# Mutating a minibinder against CyaY

The target was the iron donor protein CyaY from Pseudomonadota.

Target sequence: MSENNFDLIAENAIQAIMDKMENAEGAEDMELDLINGVLQAGFEDGSKIIINKQSPARQIWLASPLGPAHFSFDAESQSWRDDRSGEVLERVLERAMSQKLGTTIRLD

Starting binder sequence: PPKPLKGLSPEERKEEKARRMYEVLLEAIEGGNYDAALFIMDIMMDLEDGKMTKEVLKKRIKKLPKGERKSNKKMIEKLLEIMEQ

Co-folded model of the target and the binder:
Amino acid sequence: MSENNFDLIAENAIQAIMDKMENAEGAEDMELDLINGVLQAGFEDGSKIIINKQSPARQIWLASPLGPAHFSFDAESQSWRDDRSGEVLERVLERAMSQKLGTTIRLD
Amino acid sequence: PPKPLKGLSPEERKEEKARRMYEVLLEAIEGGNYDAALFIMDIMMDLEDGKMTKEVLKKRIKKLPKGERKSNKKMIEKLLEIMEQ
Repeated sequence: MSENNFDLIAENAIQAIMDKMENAEGAEDMELDLINGVLQAGFEDGSKIIINKQSPARQIWLASPLGPAHFSFDAESQSWRDDRSGEVLERVLERAMSQKLGTTIRLD
Repeated sequence: PPKPLKGLSPEERKEEKARRMYEVLLEAIEGGNYDAALFIMDIMMDLEDGKMTKEVLKKRIKKLPKGERKSNKKMIEKLLEIMEQ
């Protein structure tokens, strides 16, 4: 995948993720910001989930209280998958958000 | 004062180092320093994978442009202190 094509796909993915997180039922105590391409979800205890593209690696990078993760786009499933576990990005987000918000969060 | 990691298992030491690096990451984000944030996120991944040592971190820092090392001196000192223990 070219870097220009990756940038477009990743930026659109991050926006779509932000939209899902904004609409998530039970996430009223979470603050979302997208600043200079960095998606930040902030919680009342000061912790954050950080999501950013990393164009040289063709990846979306995530950091949360649960740890770091790198995701590559899988064309067959049309999903972003953890390059170590194969876990889908939205599933990782649900787990991190659910832990911080104390309720089961769904991103669909 | 920094809390010593003495007495922790190797896995507990790795987890505590990751937790401390996460705090440095939050500081970089709050300060709008997103290039530093990406650097820290990369370091945290290698730490989780068992690939991070003080020597590896020093090599990564030397690859940064000198101006970047200078403007991020406080962050770099914190990262090195974490790996000292």

All structures and binding changes described here were computed rather than measured.

## Mutant 1

Due to the binder mutations leucine 26 to glutamine, leucine 38 to methionine, aspartate 42 to serine and aspartate 49 to asparagine, the predicted interaction was severely undermined relative to the starting design, which remained the baseline. Leu26 in helix 1 had rested against target Lys48. In helix 2, Leu38 had met target Asn52, Asp42 had met target Trp61, and Asp49 had formed a salt bridge with target Arg84. Neutral asparagine cannot keep that charge pair, but the mutant had no reliable placement and no single mutation could be blamed.

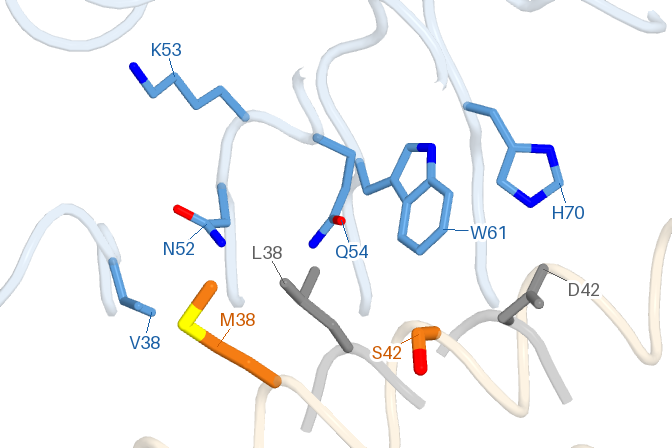
Binder leucine 38 to methionine and aspartate 42 to serine, with old side chains gray, new ones orange, and target residues including Asn52 and Trp61 blue. The close-ups each come from a single predicted structure, whose polar contacts are dashed; the description keeps to bonds found in a majority of the models.

## Mutant 2

With tyrosine 34 to histidine, the design was predicted to be a worse binder than the baseline. Binder Tyr34, in helix 2, had lain against target Ile35, Asn36 and Val38. The new complex was uncertain, but a smaller, more polar ring may have covered the two aliphatic side chains less well.

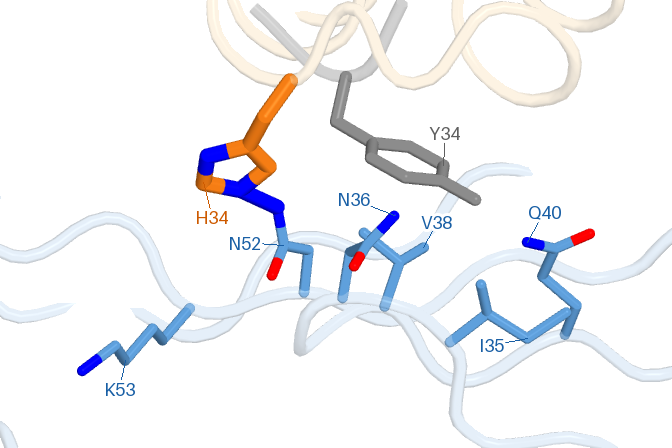
Binder tyrosine 34 to histidine, with target Ile35, Asn36, Val38 and Gln40.

## Mutant 3

Changing binder tyrosine 22 to histidine, tyrosine 34 to histidine, leucine 38 to tyrosine and methionine 44 to glutamine hurt predicted binding badly. Tyr22 in helix 1 had hydrogen bonded to the backbone of target Lys48 and leaned on the target loop at Ser64 and Pro65, while Met44 in helix 2 had touched target Pro68. No dependable binding mode emerged. The drop exceeded that for histidine 34 alone, suggesting a further cost among the other mutations.

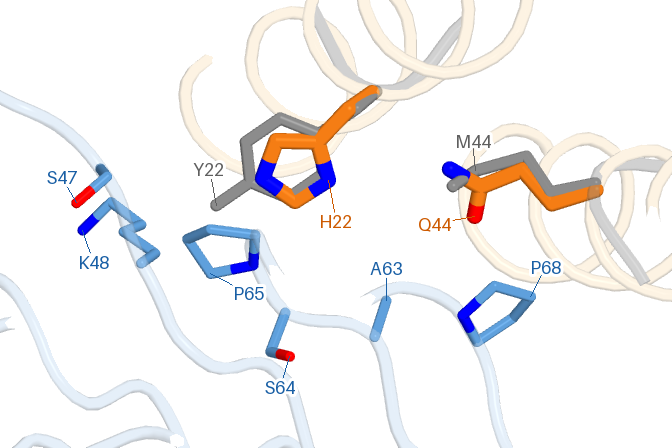
Binder tyrosine 22 to histidine and methionine 44 to glutamine, overlaid on the baseline pose with target Lys48, Ser64, Pro65 and Pro68.

## Mutant 4

For the binder's tyrosine 22 to alanine mutant, predicted affinity declined steeply. Alanine has neither the hydroxyl to reach the target Lys48 backbone nor the ring to cover target Ser64 and Pro65. The binder could no longer be placed with confidence, and so large an effect from one mutation suggested that Tyr22 was an anchor.

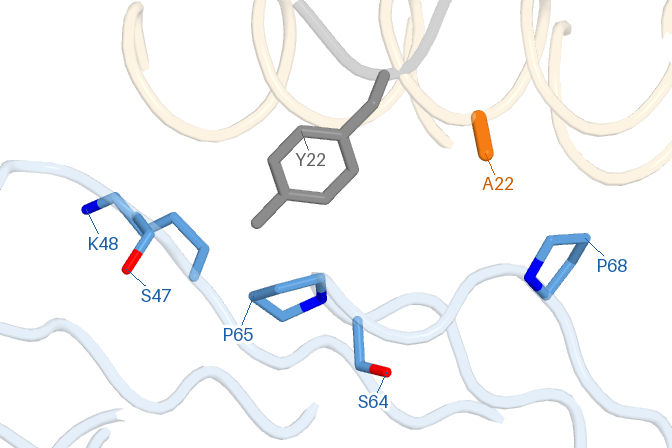
Binder tyrosine 22 to alanine, with target Lys48, Ser64 and Pro65.

## Mutant 5

Due to isoleucine 29 to tryptophan in binder helix 1, the modelled interaction was undermined. Ile29 had sat against Gln40, Lys48 and Ile50 on the target's strands. An indole may have been too bulky for the gap between helix and sheet, although the mutant's position was too uncertain to confirm a clash.

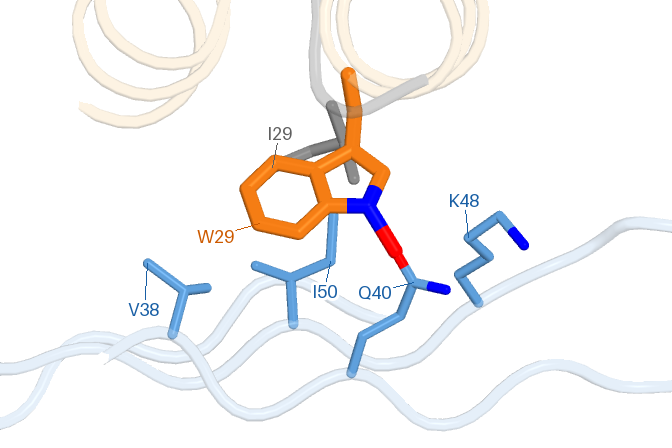
Binder isoleucine 29 to tryptophan, with target Gln40, Lys48 and Ile50.

## Mutant 6

The prediction for leucine 38 to glutamine pointed to a worse binder. Binder Leu38 had contacted Asn52 on a target strand. Glutamine can in principle hydrogen bond with asparagine, but no trustworthy structure supported such a pairing. The site may have preferred leucine's compact, nonpolar shape despite its polar neighbour.

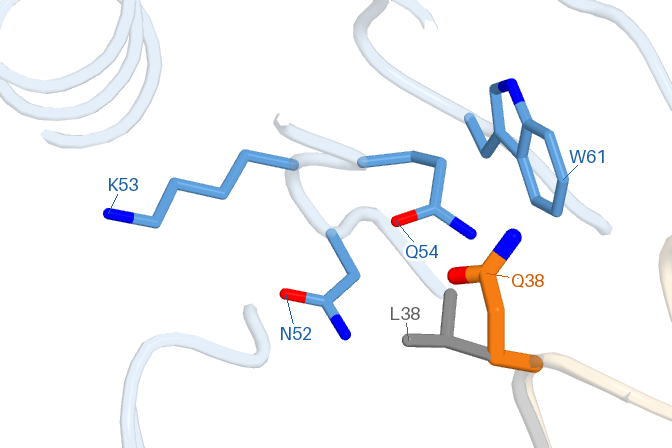
Binder leucine 38 to glutamine, overlaid on the baseline pose with target Asn52, Gln54 and Trp61.

## Mutant 7

Changing binder tyrosine 22 to methionine, leucine 26 to serine, tyrosine 34 to tryptophan and methionine 45 to phenylalanine greatly hurt computed binding. Met45 in helix 2 had stretched across target Pro68, Ala69, His70 and Arg84, a surface that a rigid ring might follow less easily. The new contacts could not be established, and losing the hydrogen bond from binder Tyr22 was another plausible cause.

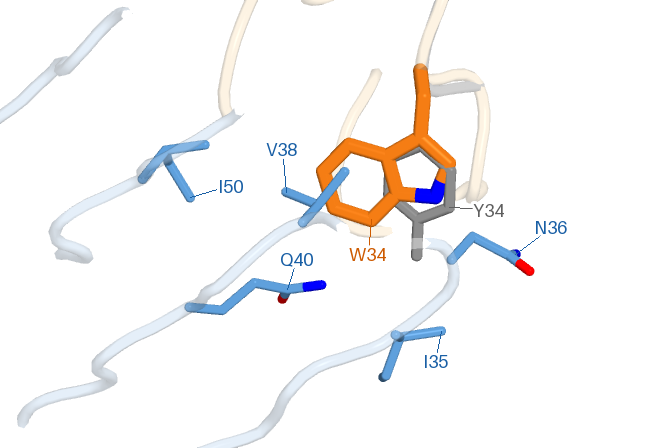
Binder tyrosine 34 to tryptophan, overlaid on the baseline pose with target Ile35, Asn36 and Val38.

## Mutant 8

For the binder carrying isoleucine 29 to valine and methionine 44 to tryptophan, predicted affinity improved greatly. Val29 kept the contacts with target Gln40 and Ile50 but gave up Lys48. Trp44 covered target Gly67 as well as the Pro68 that methionine had touched. Elsewhere, binder Glu48 lost its salt bridge to target Arg84.

Glycine leaves the backbone exposed and proline offers a nonpolar ring, so this patch plausibly suited a broad indole. Neither mutation was tested alone, however, and both were carried into the new baseline.

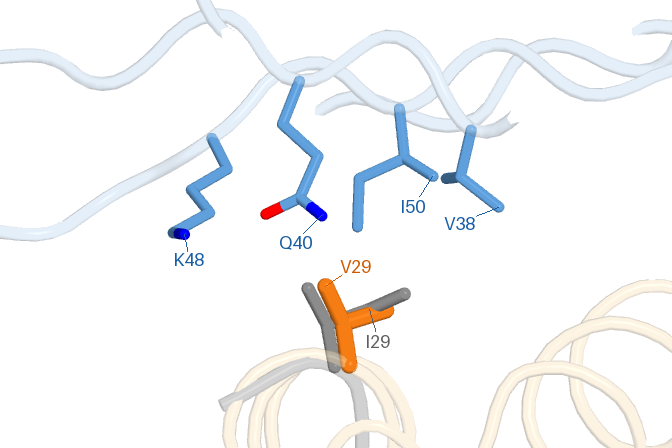
Binder isoleucine 29 to valine, with target Gln40, Lys48 and Ile50.

## Mutant 9

Due to tyrosine 22 to aspartate and leucine 25 to valine in binder helix 1, the predicted interaction was strongly undermined. In the new baseline, Tyr22 had contacted target Ser47, Ser64 and Pro65 and bonded to the Lys48 backbone, whereas Leu25 had only grazed target Ala63. The mutant found no convincing position. Replacing the aromatic ring with a short, charged side chain seemed the likelier cause.

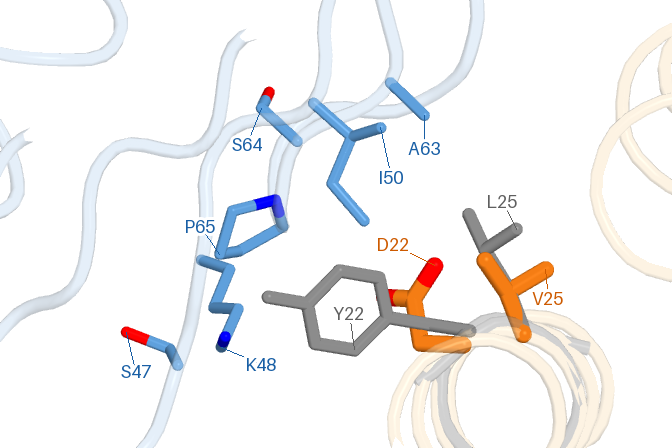
Binder tyrosine 22 to aspartate and leucine 25 to valine, overlaid on the baseline pose with target Lys48, Ala63, Ser64 and Pro65.

## Mutant 10

Together, tyrosine 22 to asparagine, leucine 38 to tyrosine, aspartate 42 to glycine and aspartate 49 to glutamate gave what was predicted to be a far worse binder. In the baseline, binder Leu38 had reached target Asn52, Gln54 and Trp61, with binder Asp42 also against Trp61. Glutamate preserved the charge that binder Asp49 had presented to target Arg84, but the binder again lacked its Tyr22 ring. The bound geometry was unresolved, and the effects could not be separated.

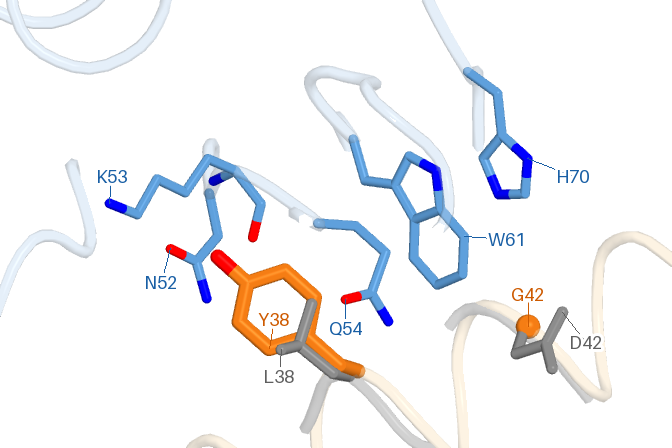
Binder leucine 38 to tyrosine and aspartate 42 to glycine, overlaid on the baseline pose with target Asn52, Gln54 and Trp61.

## Mutant 11

Changing tyrosine 34 to histidine and methionine 41 to arginine in binder helix 2 hurt modelled binding severely. In this baseline, Tyr34 had also hydrogen bonded to target Gln40, and Met41 had lain over target Trp61, Leu62 and Ala63. Burying a charge on that nonpolar stretch would probably be costly, though there was no credible structure in which to check this.

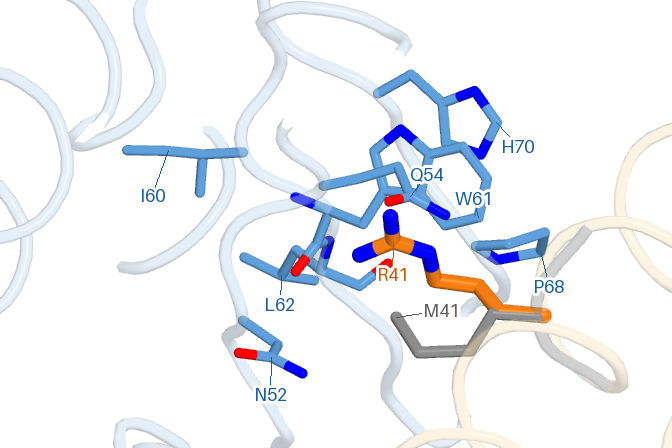
Binder methionine 41 to arginine, overlaid on the baseline pose with target Asn52, Trp61 and Leu62.

## Mutant 12

For the binder with leucine 26 to lysine, tyrosine 34 to phenylalanine, leucine 38 to tyrosine and methionine 41 to leucine, predicted affinity declined sharply. The binder shifted on the target. Lys26 left target Lys48 for Ser47 and a hydrogen bond to the Gly46 backbone. Phe34 kept tyrosine's packing but, lacking a hydroxyl, lost the bond to target Gln40. Tyr38 moved to target Val38 and bonded to the Asn36 backbone, while Leu41 left the nonpolar stretch for target Asn52 and a backbone hydrogen bond to Gln54.

Binder Tyr22, Glu30 and Trp44 gained packing contacts, but Asp42 lost target Trp61, and Met45 lost target Pro68 and Ala69. The new hydrogen bonds apparently did not make up for the original fit.

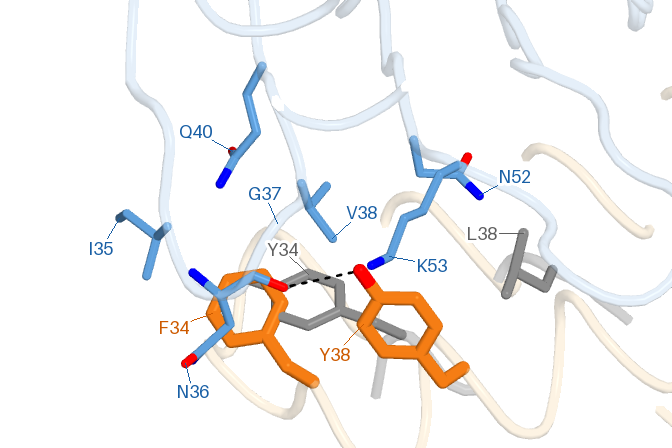
Binder tyrosine 34 to phenylalanine and leucine 38 to tyrosine, with target Asn36, Val38, Gln40 and Asn52.

## Mutant 13

Due to binder tyrosine 22 to alanine and tryptophan 44 to tyrosine, the computed interaction was heavily undermined. Tyrosine offered a smaller ring to target Gly67 and Pro68, but its contacts could not be reliably modelled. Since alanine 22 had already caused a large drop alone, this mutant said little about position 44.

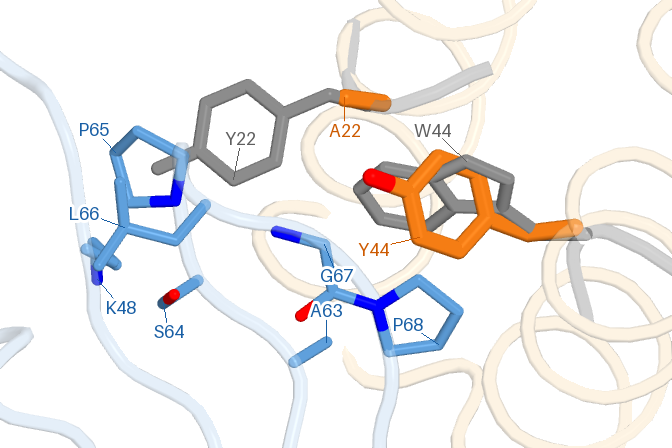
Binder tryptophan 44 to tyrosine and tyrosine 22 to alanine, overlaid on the baseline pose with target Lys48, Pro65, Gly67 and Pro68.

## Mutant 14

With glutamate 48 to aspartate in helix 2, the design was predicted to be a better binder. Binder Glu48 had touched target Pro68 without pairing with Arg84. Asp48 kept the proline contact and restored the salt bridge lost in mutant 8. The charge was unchanged, so the shorter side chain probably held its carboxylate in a better position. This mutant became the baseline.

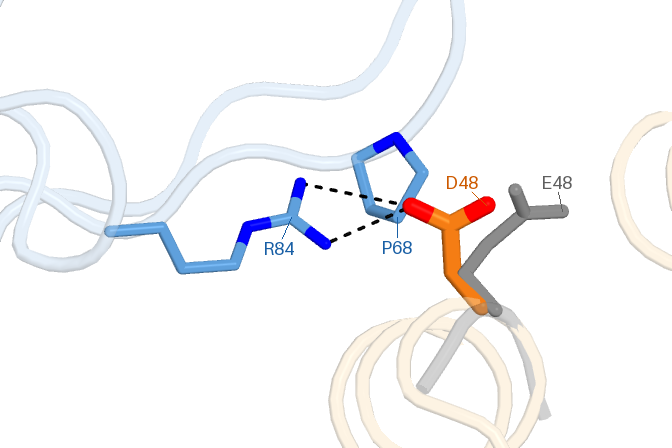
Binder glutamate 48 to aspartate, with target Pro68 and Arg84.

## Mutant 15

Changing binder leucine 26 to tyrosine, tyrosine 34 to valine, aspartate 42 to histidine and tryptophan 44 to leucine hurt predicted binding greatly. The mutations removed the aromatic rings facing target Ile35 and Val38 and target Gly67 and Pro68, and added bulk opposite target Lys48 and Trp61. Either kind of change could have spoiled the fit, and no clear binding mode was available to distinguish them.

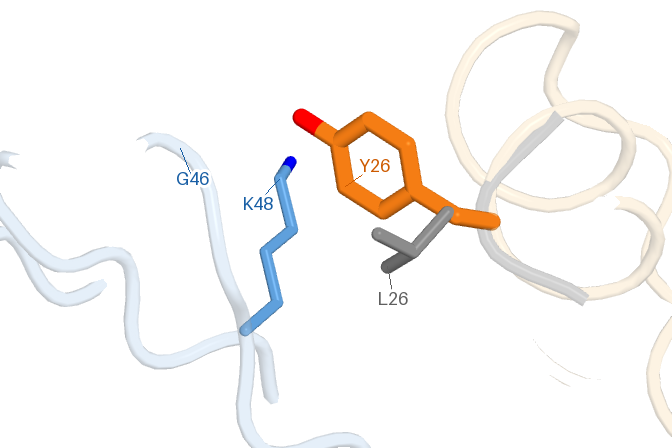
Binder leucine 26 to tyrosine, overlaid on the baseline pose with target Gly46 and Lys48.

## Mutant 16

For the binder's aspartate 42 to glycine mutant, predicted affinity declined far below the baseline. Asp42 had rested on target Trp61, which glycine scarcely reached. Binder Leu38 also lost Trp61, and Met41 lost target Leu62 and Ala63, although binder Leu25 and Met45 picked up target Ile50 and Trp61, respectively. With these neighbours, removing the side chain may have loosened the packing of helix 2.

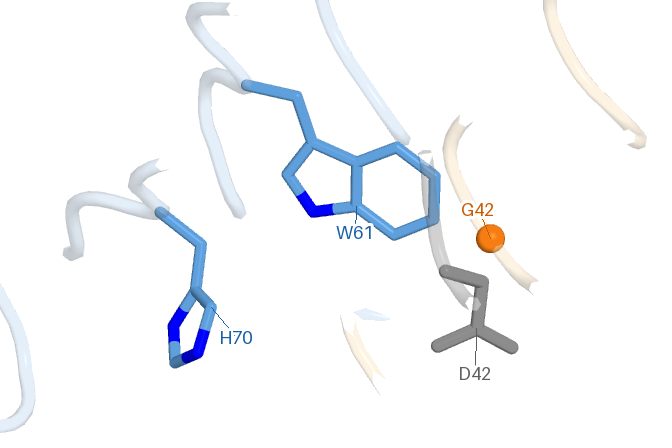
Binder aspartate 42 to glycine, with target Trp61 and His70.

## Mutant 17

Due to the binder mutations aspartate 42 to glycine, methionine 45 to leucine, methionine 52 to leucine and glutamine 85 to glutamate, the predicted interaction was reinforced. Gly42 again only brushed target Trp61. Leu45 kept methionine's contacts with target Pro68, Ala69 and His70 and exchanged Arg84 for Trp61. Binder loop positions 52 and 85 made no lasting target contact before or after. Binder Val29, Met41 and Trp44 gained target Lys48, Ile50 and Ala63, respectively, while Tyr34 lost target Asn36 and Leu38 lost target Asn52.

Glycine 42 alone had been very unfavorable, so its companions together reversed the outcome. Branched Leu45 may have fitted the space opened beside target Trp61, but no mutant isolated it. All four mutations were kept.

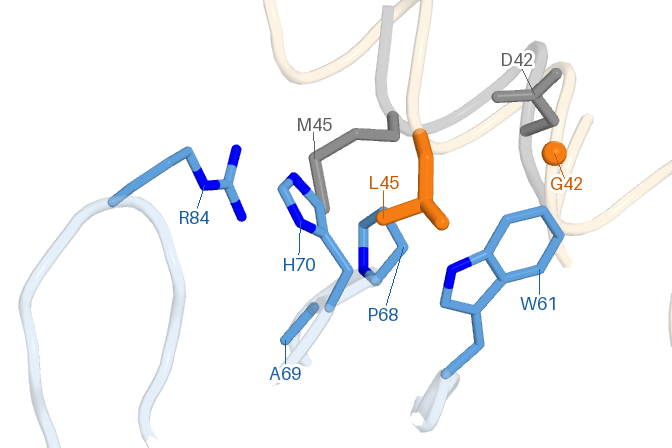
Binder methionine 45 to leucine and aspartate 42 to glycine, with target Trp61, Pro68, Ala69 and His70.

## Final design and design lessons

Mutant 17 was the best overall, with a confidently modelled interface and far better predicted binding than the start. It carried Val29, Gly42, Trp44, Leu45, Asp48, Leu52 and Glu85.

Final binder sequence: PPKPLKGLSPEERKEEKARRMYEVLLEAVEGGNYDAALFIMGIWLDLDDGKLTKEVLKKRIKKLPKGERKSNKKMIEKLLEIMEE

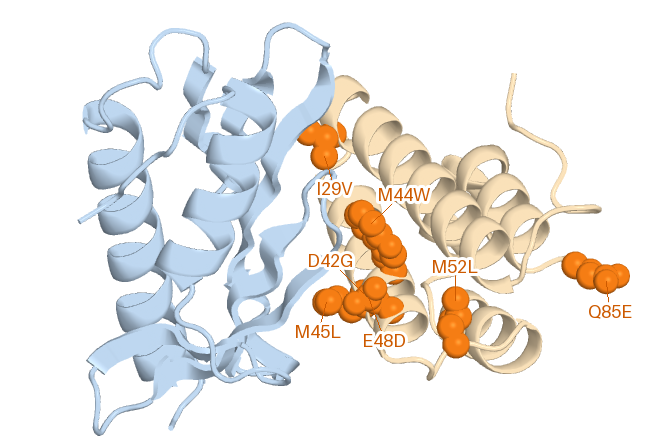
The final complex, with the target pale blue, the binder pale orange, and side chains that differ from the start as orange spheres.

In binder helix 1, the predictions favored tyrosine at 22, bonded to the target Lys48 backbone with its ring against target Ser64 and Pro65. Every mutant that replaced it fared far worse. Modest aliphatic side chains at 25, 26 and 29 covered target Lys48 and Ile50.

In helix 2, they favored tyrosine at 34 against target Ile35, Val38 and Gln40, and nonpolar Leu38, Met41 and Leu45 around target Trp61. Tryptophan at 44, which arrived with valine at 29, covered target Ala63, Gly67 and Pro68. Aspartates at 48 and 49 paired with target Arg84, and Asp49 also hydrogen bonded to target His70.

The predictions argued against tryptophan at binder position 29, histidine at 34, glutamine at 38, and glycine at 42 without its accompanying mutations. Tyrosine at 38 and arginine at 41 were also suspect, though seen only in combinations. Overall, they favored a close-fitting nonpolar face over the target's strands, held by hydrogen-bonding tyrosines, with short acidic side chains facing target Arg84.